The target is a phosphoesterase from Eubacteriales.

Target sequence: MKILVVSDTHGQGIRIYKILRLIGKDTDALIHLGDVVDDLAMVREAFPNLPIYDVCGNCDWGSHEPKERLLSFEGAKIFMTHGHRYKVDHSLDRLAYAAEEFGARFCLYGHTHIPFYGSVGAVTIMNPGSLSVPRGGSNASYGILNITDGVIDAKIVDYERIFREDL

Starting binder sequence: GLTPEQRRMRRYARRALREVPFYRRLLGFRSEEELLDFLEIFKRMISRKLREHGVEGDFDREFREAKRAAVRTFRRARRARQ

In silico complex, binder last:
């Protein structure tokens, strides 16, 4: 099972569309970690049968989407949140603790606009970075999860190396 | 007549159609076919939003103009990279 993970898209719904046009035949679901979920409008129009799981970020005013989700795919549990409510700018400890309380060993977050992939205690945590406004010297990026028999293989992909948008 | 919200939505739609030909992000499409497919999706998205706000009307002329401008910009940029 392959899942596309995007975050902090901030008006770049076209970039989600371009990724899915490239890999969408092999993509089973889309995860959007917030800021802003309105960017999914183009994706819903272009890919009406693609399952989409999203959470609200700090810029998603008035949205009815949840602040966090616990997902289960092929025996793997994934805790996902934008991260702003867990102070991820300062530390991942609160986020890791929350994931453990929900019984998840894999966690997705956004908010910082900086890609991250690593372990915090018993929890593996990934931030796909920002698809729009990267920080910390990174490029725009997104995540790919491959899930087989409860095992998650994750990677972060550099959007700007694949999609040249300059003149 | 239209409500203030409906007038605002119509203005946003017209502005979006005038501006889309100049999005630098369009230059990253691999072919003119991919650009044209995107522009049809963009048209459908705009039309759906207008209908959801009760804004009646046909923006086919504005879309055709935007499409032609976007294709010209795309072709010009590709020639410049050769």
């Amino acid at each position: 099972m392959k899942i596309l993970v995007v975050s902090d898209t901030h008006g770049q719904g076209i970039r989600i569309y371009k990724i899915l046009r490239l890999i969408g035949k092999d993509t089973d679901a889309l995860i959007h970690l917030g800021d802003v979920v309105d960017d999914l409008a183009m994706v819903r129009e272009a890919f009406p049968n693609l399952p989409i799981y999203d959470v609200c970020g700090n810029c998603d005013w008035g949205s009815h989407e949840p602040k966090e989700r616990l997902l289960s795919f092929e025996g793997a549990k994934i805790f996902m949140t934008h991260g702003h409510r867990y102070k991820v700018d300062h530390s991942l400890d609160r986020l890791a603790y929350a994931a453990e309380e929900f019984g998840a060993r894999f966690c997705l977050y956004g908010h910082t606009h900086i890609p991250f992939y690593g372990s915090v205690g018993a929890v593996t945590i990934m931030n796909p970075g920002s698809l729009s406004v990267p920080r910390g010297g990174s490029n725009a990026s997104y995540g790919i999860l491959n899930i087989t028999d409860g095992v998650i293989d994750a990677k972060i992909v550099d959007y700007e190396r694949i999609f040249r948008e300059d003149l | 007549g239209l409500t203030p919200e409906q007038r605002r939505m119509r203005r946003y739609a017209r502005r979006a159609l005038r501006e889309v030909p100049f999005y630098r992000r369009l230059l990253g499409f691999r072919s003119e076919e991919e650009l044209l497919d995107f522009l049809e999706i963009f048209k459908r998205m705009i039309s759906r939003k207008l209908r959801e706000h009760g804004v009646e009307g046909d923006f086919d002329r504005e879309f055709r103009e935007a499409k032609r401008a976007a294709v010209r910009t795309f072709r010009r940029a590709r020639r410049a990279r050769q």

All structures here are computed, so every effect on binding is a prediction rather than a measurement.

## Mutant 1: F22G+L26A

Binder F22 has no steady target contact, and L26 grazes target I14. The predicted result of F22G+L26A is poorer binding. A26 only brushes the target's tail, and binder R25 loses its hydrogen bonds to target Q12 and K18. Removing two bulky side chains may loosen the support for R25.

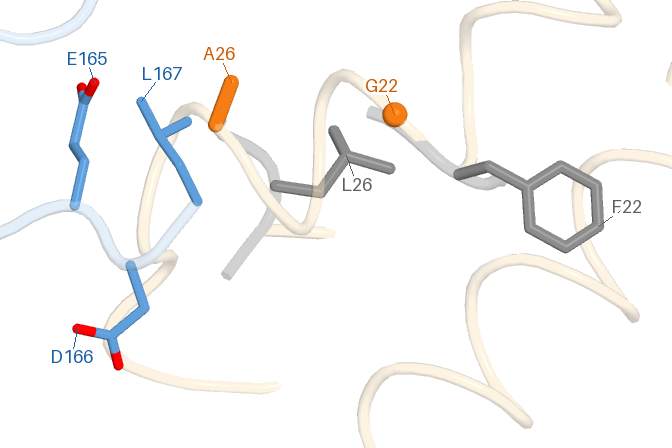
L26A and F22G near target E165, D166 and L167, with the old binder laid onto the new pose (old side chains gray, new ones orange, target residues blue). In every panel, a dashed line is a polar contact in that particular model; the text goes by what most predictions agree on, which may be fewer bonds.

## Mutant 2: D37E+R44Y

Binder D37 and R44 form salt bridges with target R21 and E45, respectively. With D37E+R44Y, the binder is expected to bind far worse. No reliable pose emerges. Tyrosine cannot replace arginine's charge, and the longer glutamate may fit R21 less well.

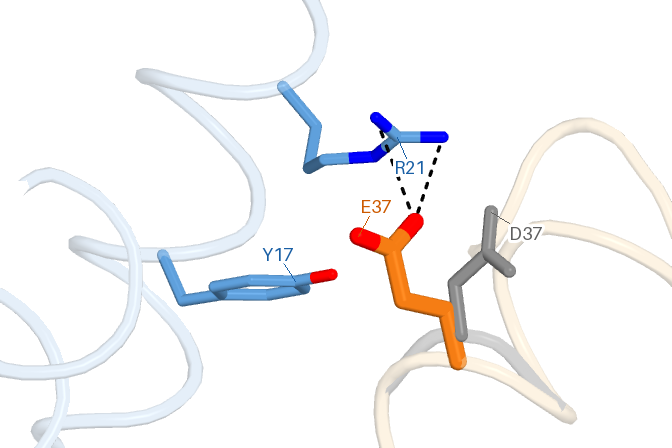
D37E with target Y17 and R21.

## Mutant 3: R24P+G28T+E62S

Binder R24 and G28 lightly touch the target around E165, while E62 has no stable contact. In the model, R24P+G28T+E62S underperforms the best design so far. T28 hydrogen-bonds to target K18 and packs against E165, but binder R25 and R81 lose backbone hydrogen bonds to the target. Proline may distort helix 2, outweighing the new contacts.

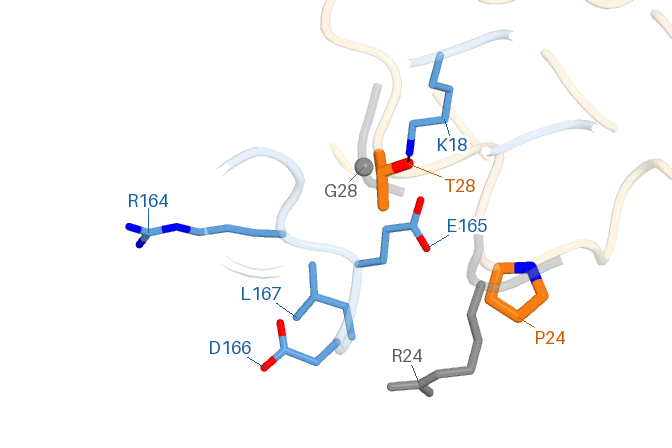
G28T and R24P with target K18 and R164 through L167.

## Mutant 4: G28Q+R48H

Binder G28 sits loosely beside target K18, R164 and E165, and R48 forms a salt bridge with target E45. All told, the G28Q+R48H variant is predicted to bind far more weakly. Its placement is uncertain. Mostly neutral histidine probably forfeits the salt bridge, and glutamine may be too long for position 28.

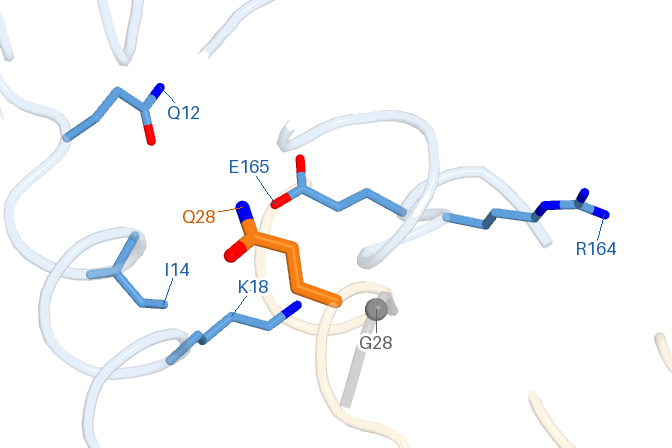
G28Q with target Q12, I14, K18, R164 and E165.

## Mutant 5: G28L+R48E

The same binder residues change: G28, near target K18, and R48, paired with target E45. The bottom line on G28L+R48E is much poorer predicted binding. Again the model finds no dependable pose. E48 would plausibly repel E45, and leucine may crowd its site.

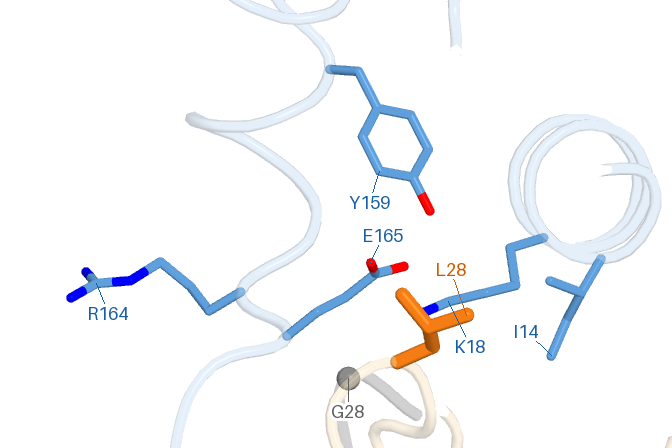
G28L laid onto the earlier design's pose, with target I14, K18, Y159, R164 and E165.

## Mutant 6: E34R+F38L

Binder E34 rests against target R21, and F38 against target I14, Y17 and M42. If E34R+F38L is made, the binder is predicted to bind far worse. The complex cannot be modeled with confidence. R34 would bring a like charge to R21, while leucine probably underfills the hydrophobic patch.

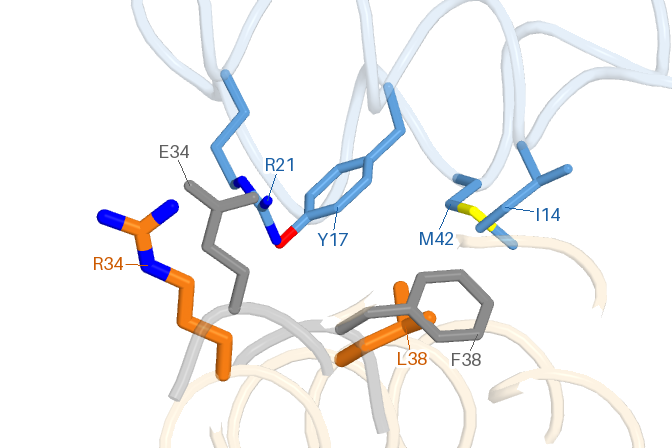
F38L and E34R with target I14, Y17, R21 and M42.

## Mutant 7: R25E+I41A

Binder R25 contacts target Q12, I14, K18 and E165, and I41 packs against target E45 and A46. In the model, R25E+I41A far outperforms the best design so far and replaces it.

E25 keeps the arginine's contacts despite the like charge of target E165 nearby. Binder A41 lies against target M42 and A46, while binder F38 and R44 gain backbone hydrogen bonds with target Y17 and E45. Alanine may let helix 3 settle closer, and glutamate may suit the basic target R15 and K18, but neither mutation is tested alone.

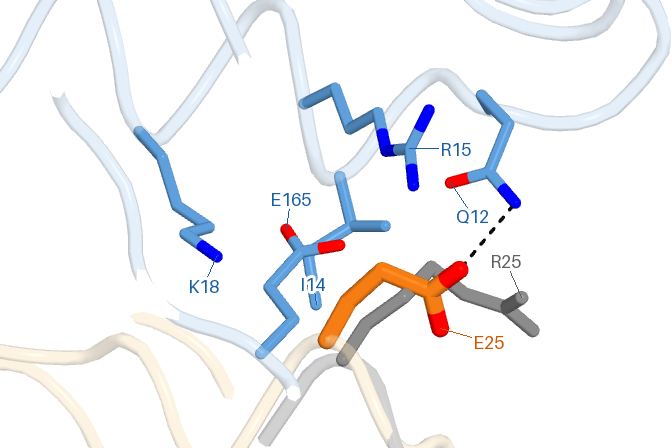
R25E with target Q12, I14, R15, K18 and E165.

## Mutant 8: E25L+M45L

Binder E25 hydrogen-bonds to target Q12, and M45 packs against target A41 and M42. Overall, the E25L+M45L variant is expected to bind much more weakly. L25 loses the Q12 bond. L45 keeps its packing, but binder R44 and R48 lose some contact with target E45, and K49 loses its salt bridge to target D38. Branched leucine may displace helix 3.

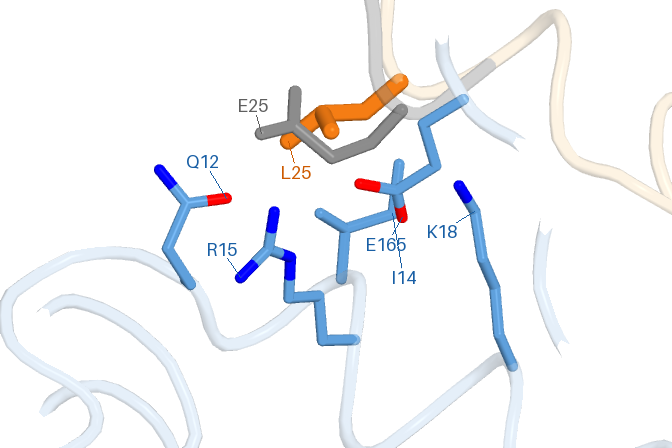
E25L with target Q12, I14, R15, K18 and E165.

## Mutant 9: R30S+F42W+A77V

Binder R30 hydrogen-bonds to the backbone of target R21 and packs against L22. Binder F42 meets target M42, and A77 grazes target L167. For R30S+F42W+A77V, the prediction is poorer binding. S30 loses contact, W42 and V77 gain no partners, and helix 3 loosens around target E45 and A46. Serine is probably too short, and tryptophan possibly too bulky.

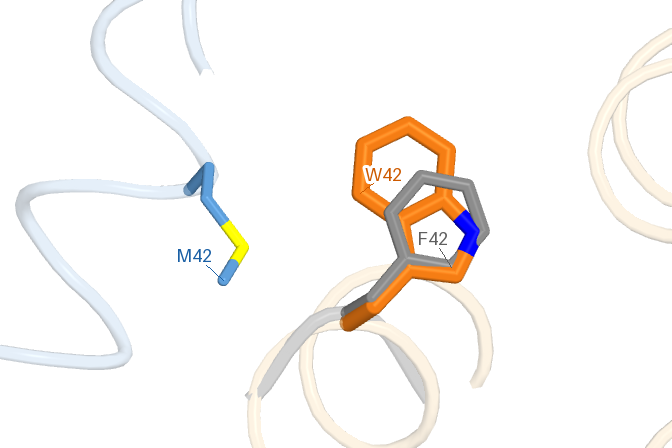
F42W with target M42.

## Mutant 10: F22H+L27R

Binder F22 makes no lasting contact, and L27 packs against target L167. With F22H+L27R, the binder is expected to bind better, and both mutations are carried forward.

H22 stays off the interface, while R27 hydrogen-bonds to the L167 backbone. Binder E25 trades target Q12 for a salt bridge with R15 and escapes the like charge of E165. Better charge matching, including arginine beside the target's acidic tail, is a likely explanation.

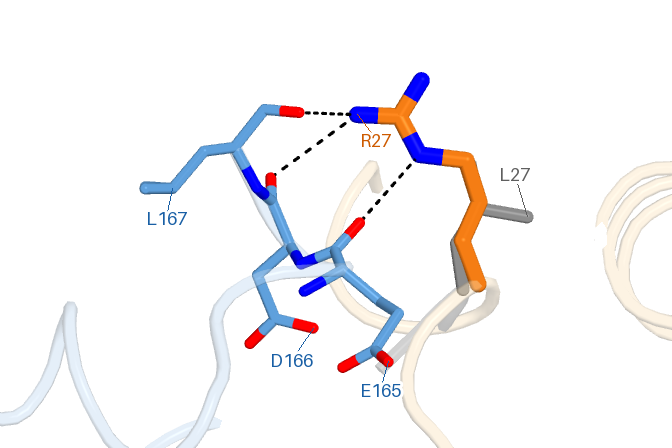
L27R with target E165, D166 and L167.

## Mutant 11: E34Q+R44V

Binder E34 contacts target Y17 and R21, and R44 holds target E45 by a salt bridge and a backbone hydrogen bond. As modeled, E34Q+R44V falls far short of the best design so far. Q34 and V44 still pack against R21 and E45, but the polar bonds disappear. Packing alone seems insufficient beside these charged residues.

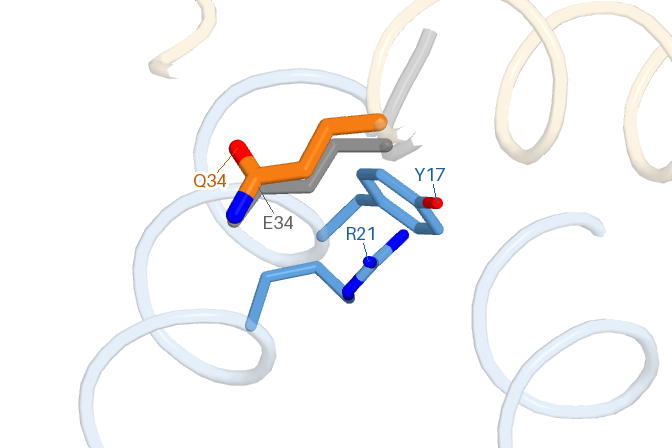
E34Q with target Y17 and R21.

## Mutant 12: P21G+Y23N+G28T

Binder P21 has no steady contact, Y23 packs against target I14, and G28 brushes target K18, E165 and D166. All told, the P21G+Y23N+G28T variant is predicted to bind more strongly, and it becomes the best design so far.

N23 only grazes I14, but T28 hydrogen-bonds to K18 and packs against target F163 and E165. Binder R24 gains a salt bridge to E165, and E25 gains one to K18 plus a hydrogen bond to target Y159. The loop mutations may let helix 2 reseat. G28T also appears in the lower-ranked mutant 3, so any benefit seems to depend on context.

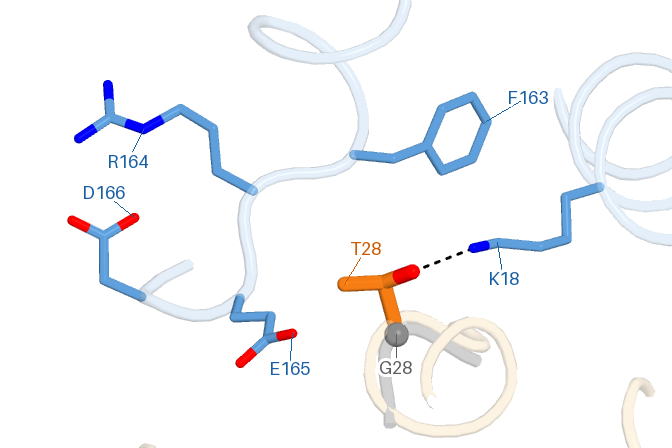
G28T with target K18 and F163 through D166.

## Mutant 13: E25D+F29Q

Binder E25 bridges target R15 and K18, and F29 packs against target I14, Y17 and K18. The computed result of E25D+F29Q is much poorer binding. D25 preserves the glutamate's contacts, whereas Q29 retains only Y17. This points to lost aromatic packing, although aspartate's shorter reach could contribute.

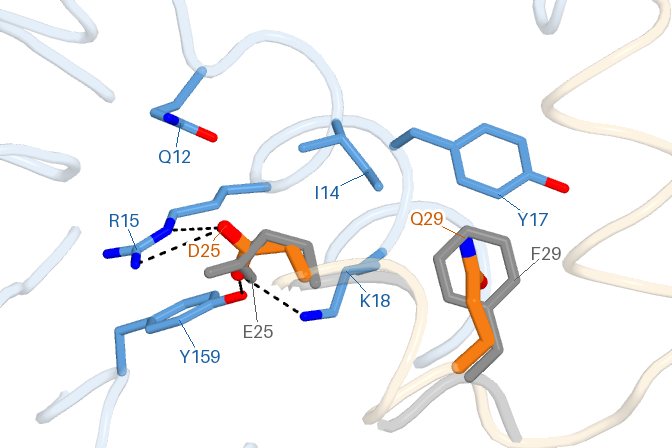
E25D and F29Q with target Q12, I14, R15, Y17, K18 and Y159.

## Mutant 14: E25Q+F38V

Binder E25 pairs with target R15 and K18, and F38 covers target I14, Y17 and M42. If E25Q+F38V is made, the binder is expected to bind far worse. No convincing pose is found. Glutamine cannot form salt bridges, and valine probably leaves a hydrophobic gap.

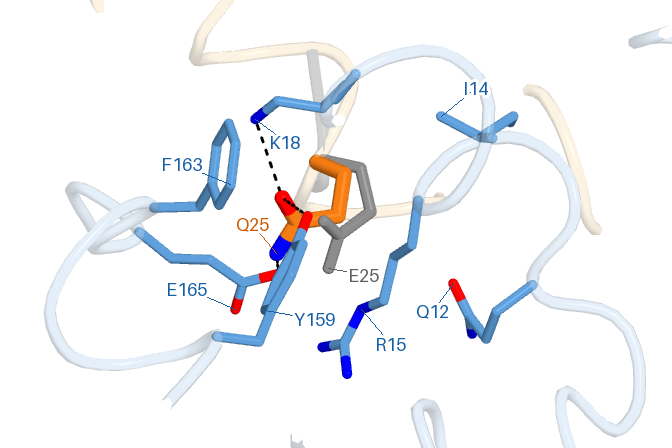
E25Q with target Q12, I14, R15, K18, Y159, F163 and E165.

## Mutant 15: T28G+A41T

Binder T28 contacts target K18, F163 and E165, and A41 lies against target E45 and A46. In the model, T28G+A41T underperforms the best design so far. G28 only skims K18. T41 adds contact with target M42, but binder E34 and R44 lose backbone hydrogen bonds with target Y17 and E45. Like the original isoleucine, threonine may hold helix 3 slightly away.

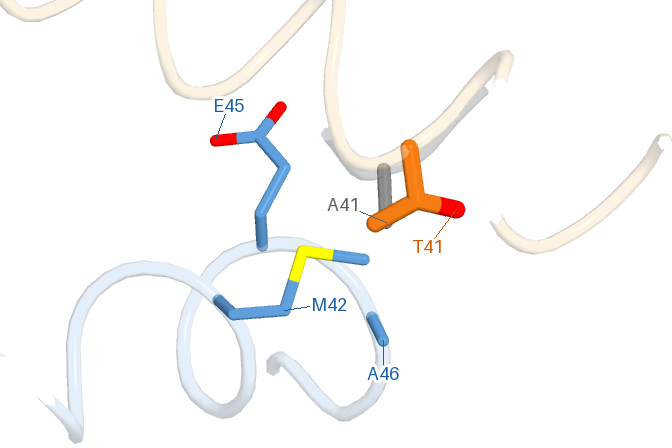
A41T with target M42, E45 and A46.

## Mutant 16: E25R+E33D+F42M

Binder E25 engages target R15, K18 and Y159, E33 grazes target R21, and F42 packs against target M42. Overall, the E25R+E33D+F42M variant is predicted to bind far more weakly. R25 turns to target Q12, giving up the salt bridges, and binder R24 and R27 lose theirs to target E165. D33 and the new methionine make only faint contact. Charge reversal beside R15 and K18 is the likeliest cause.

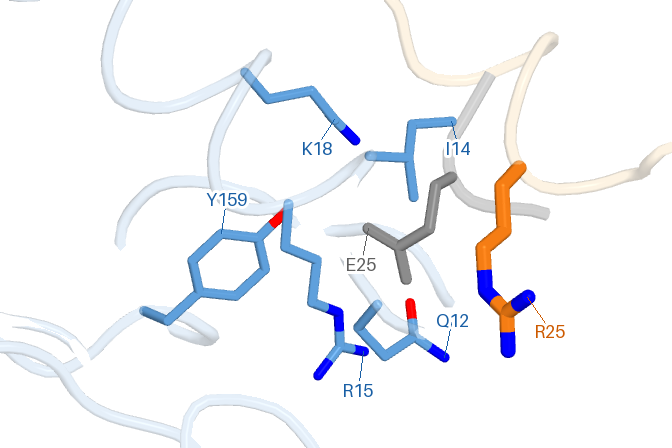
E25R with target Q12, I14, R15, K18 and Y159.

## What the predictions favor

The best design is mutant 12, carrying P21G+F22H+Y23N+R25E+L27R+G28T+I41A. It has a confidently modeled interface and is predicted to bind far better than the starting binder.

Final binder sequence: GLTPEQRRMRRYARRALREVGHNRELRTFRSEEELLDFLEAFKRMISRKLREHGVEGDFDREFREAKRAAVRTFRRARRARQ

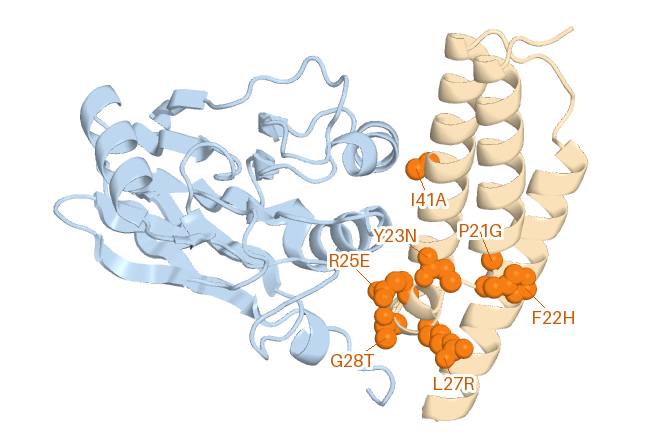
The final complex, with the target pale blue, the binder pale orange and side chains that differ from the start as orange spheres.

Because mutations always come in groups, the preference at each position is an inference. The predictions favor a hydrophobic center, with binder F29 and F38 over target I14 and Y17, and binder F38, F42 and M45 around target M42. Small residues suit the close approaches: alanine at binder position 41, against target E45 and A46, and threonine at 28, hydrogen-bonded to target K18.

Around this center, the models favor complementary charges. Binder E25 faces target R15 and K18, and binder E34 and D37 face target R21. Binder R24 and R27 pair with target E165, R44 and R48 with target E45, and K49 with target D38. The predictions argue against neutralizing or reversing the binder's charges at 25, 34, 44 and 48, replacing the aromatics at 29 and 38 with smaller side chains, adding bulk at 28 or 41, and placing proline in helix 2.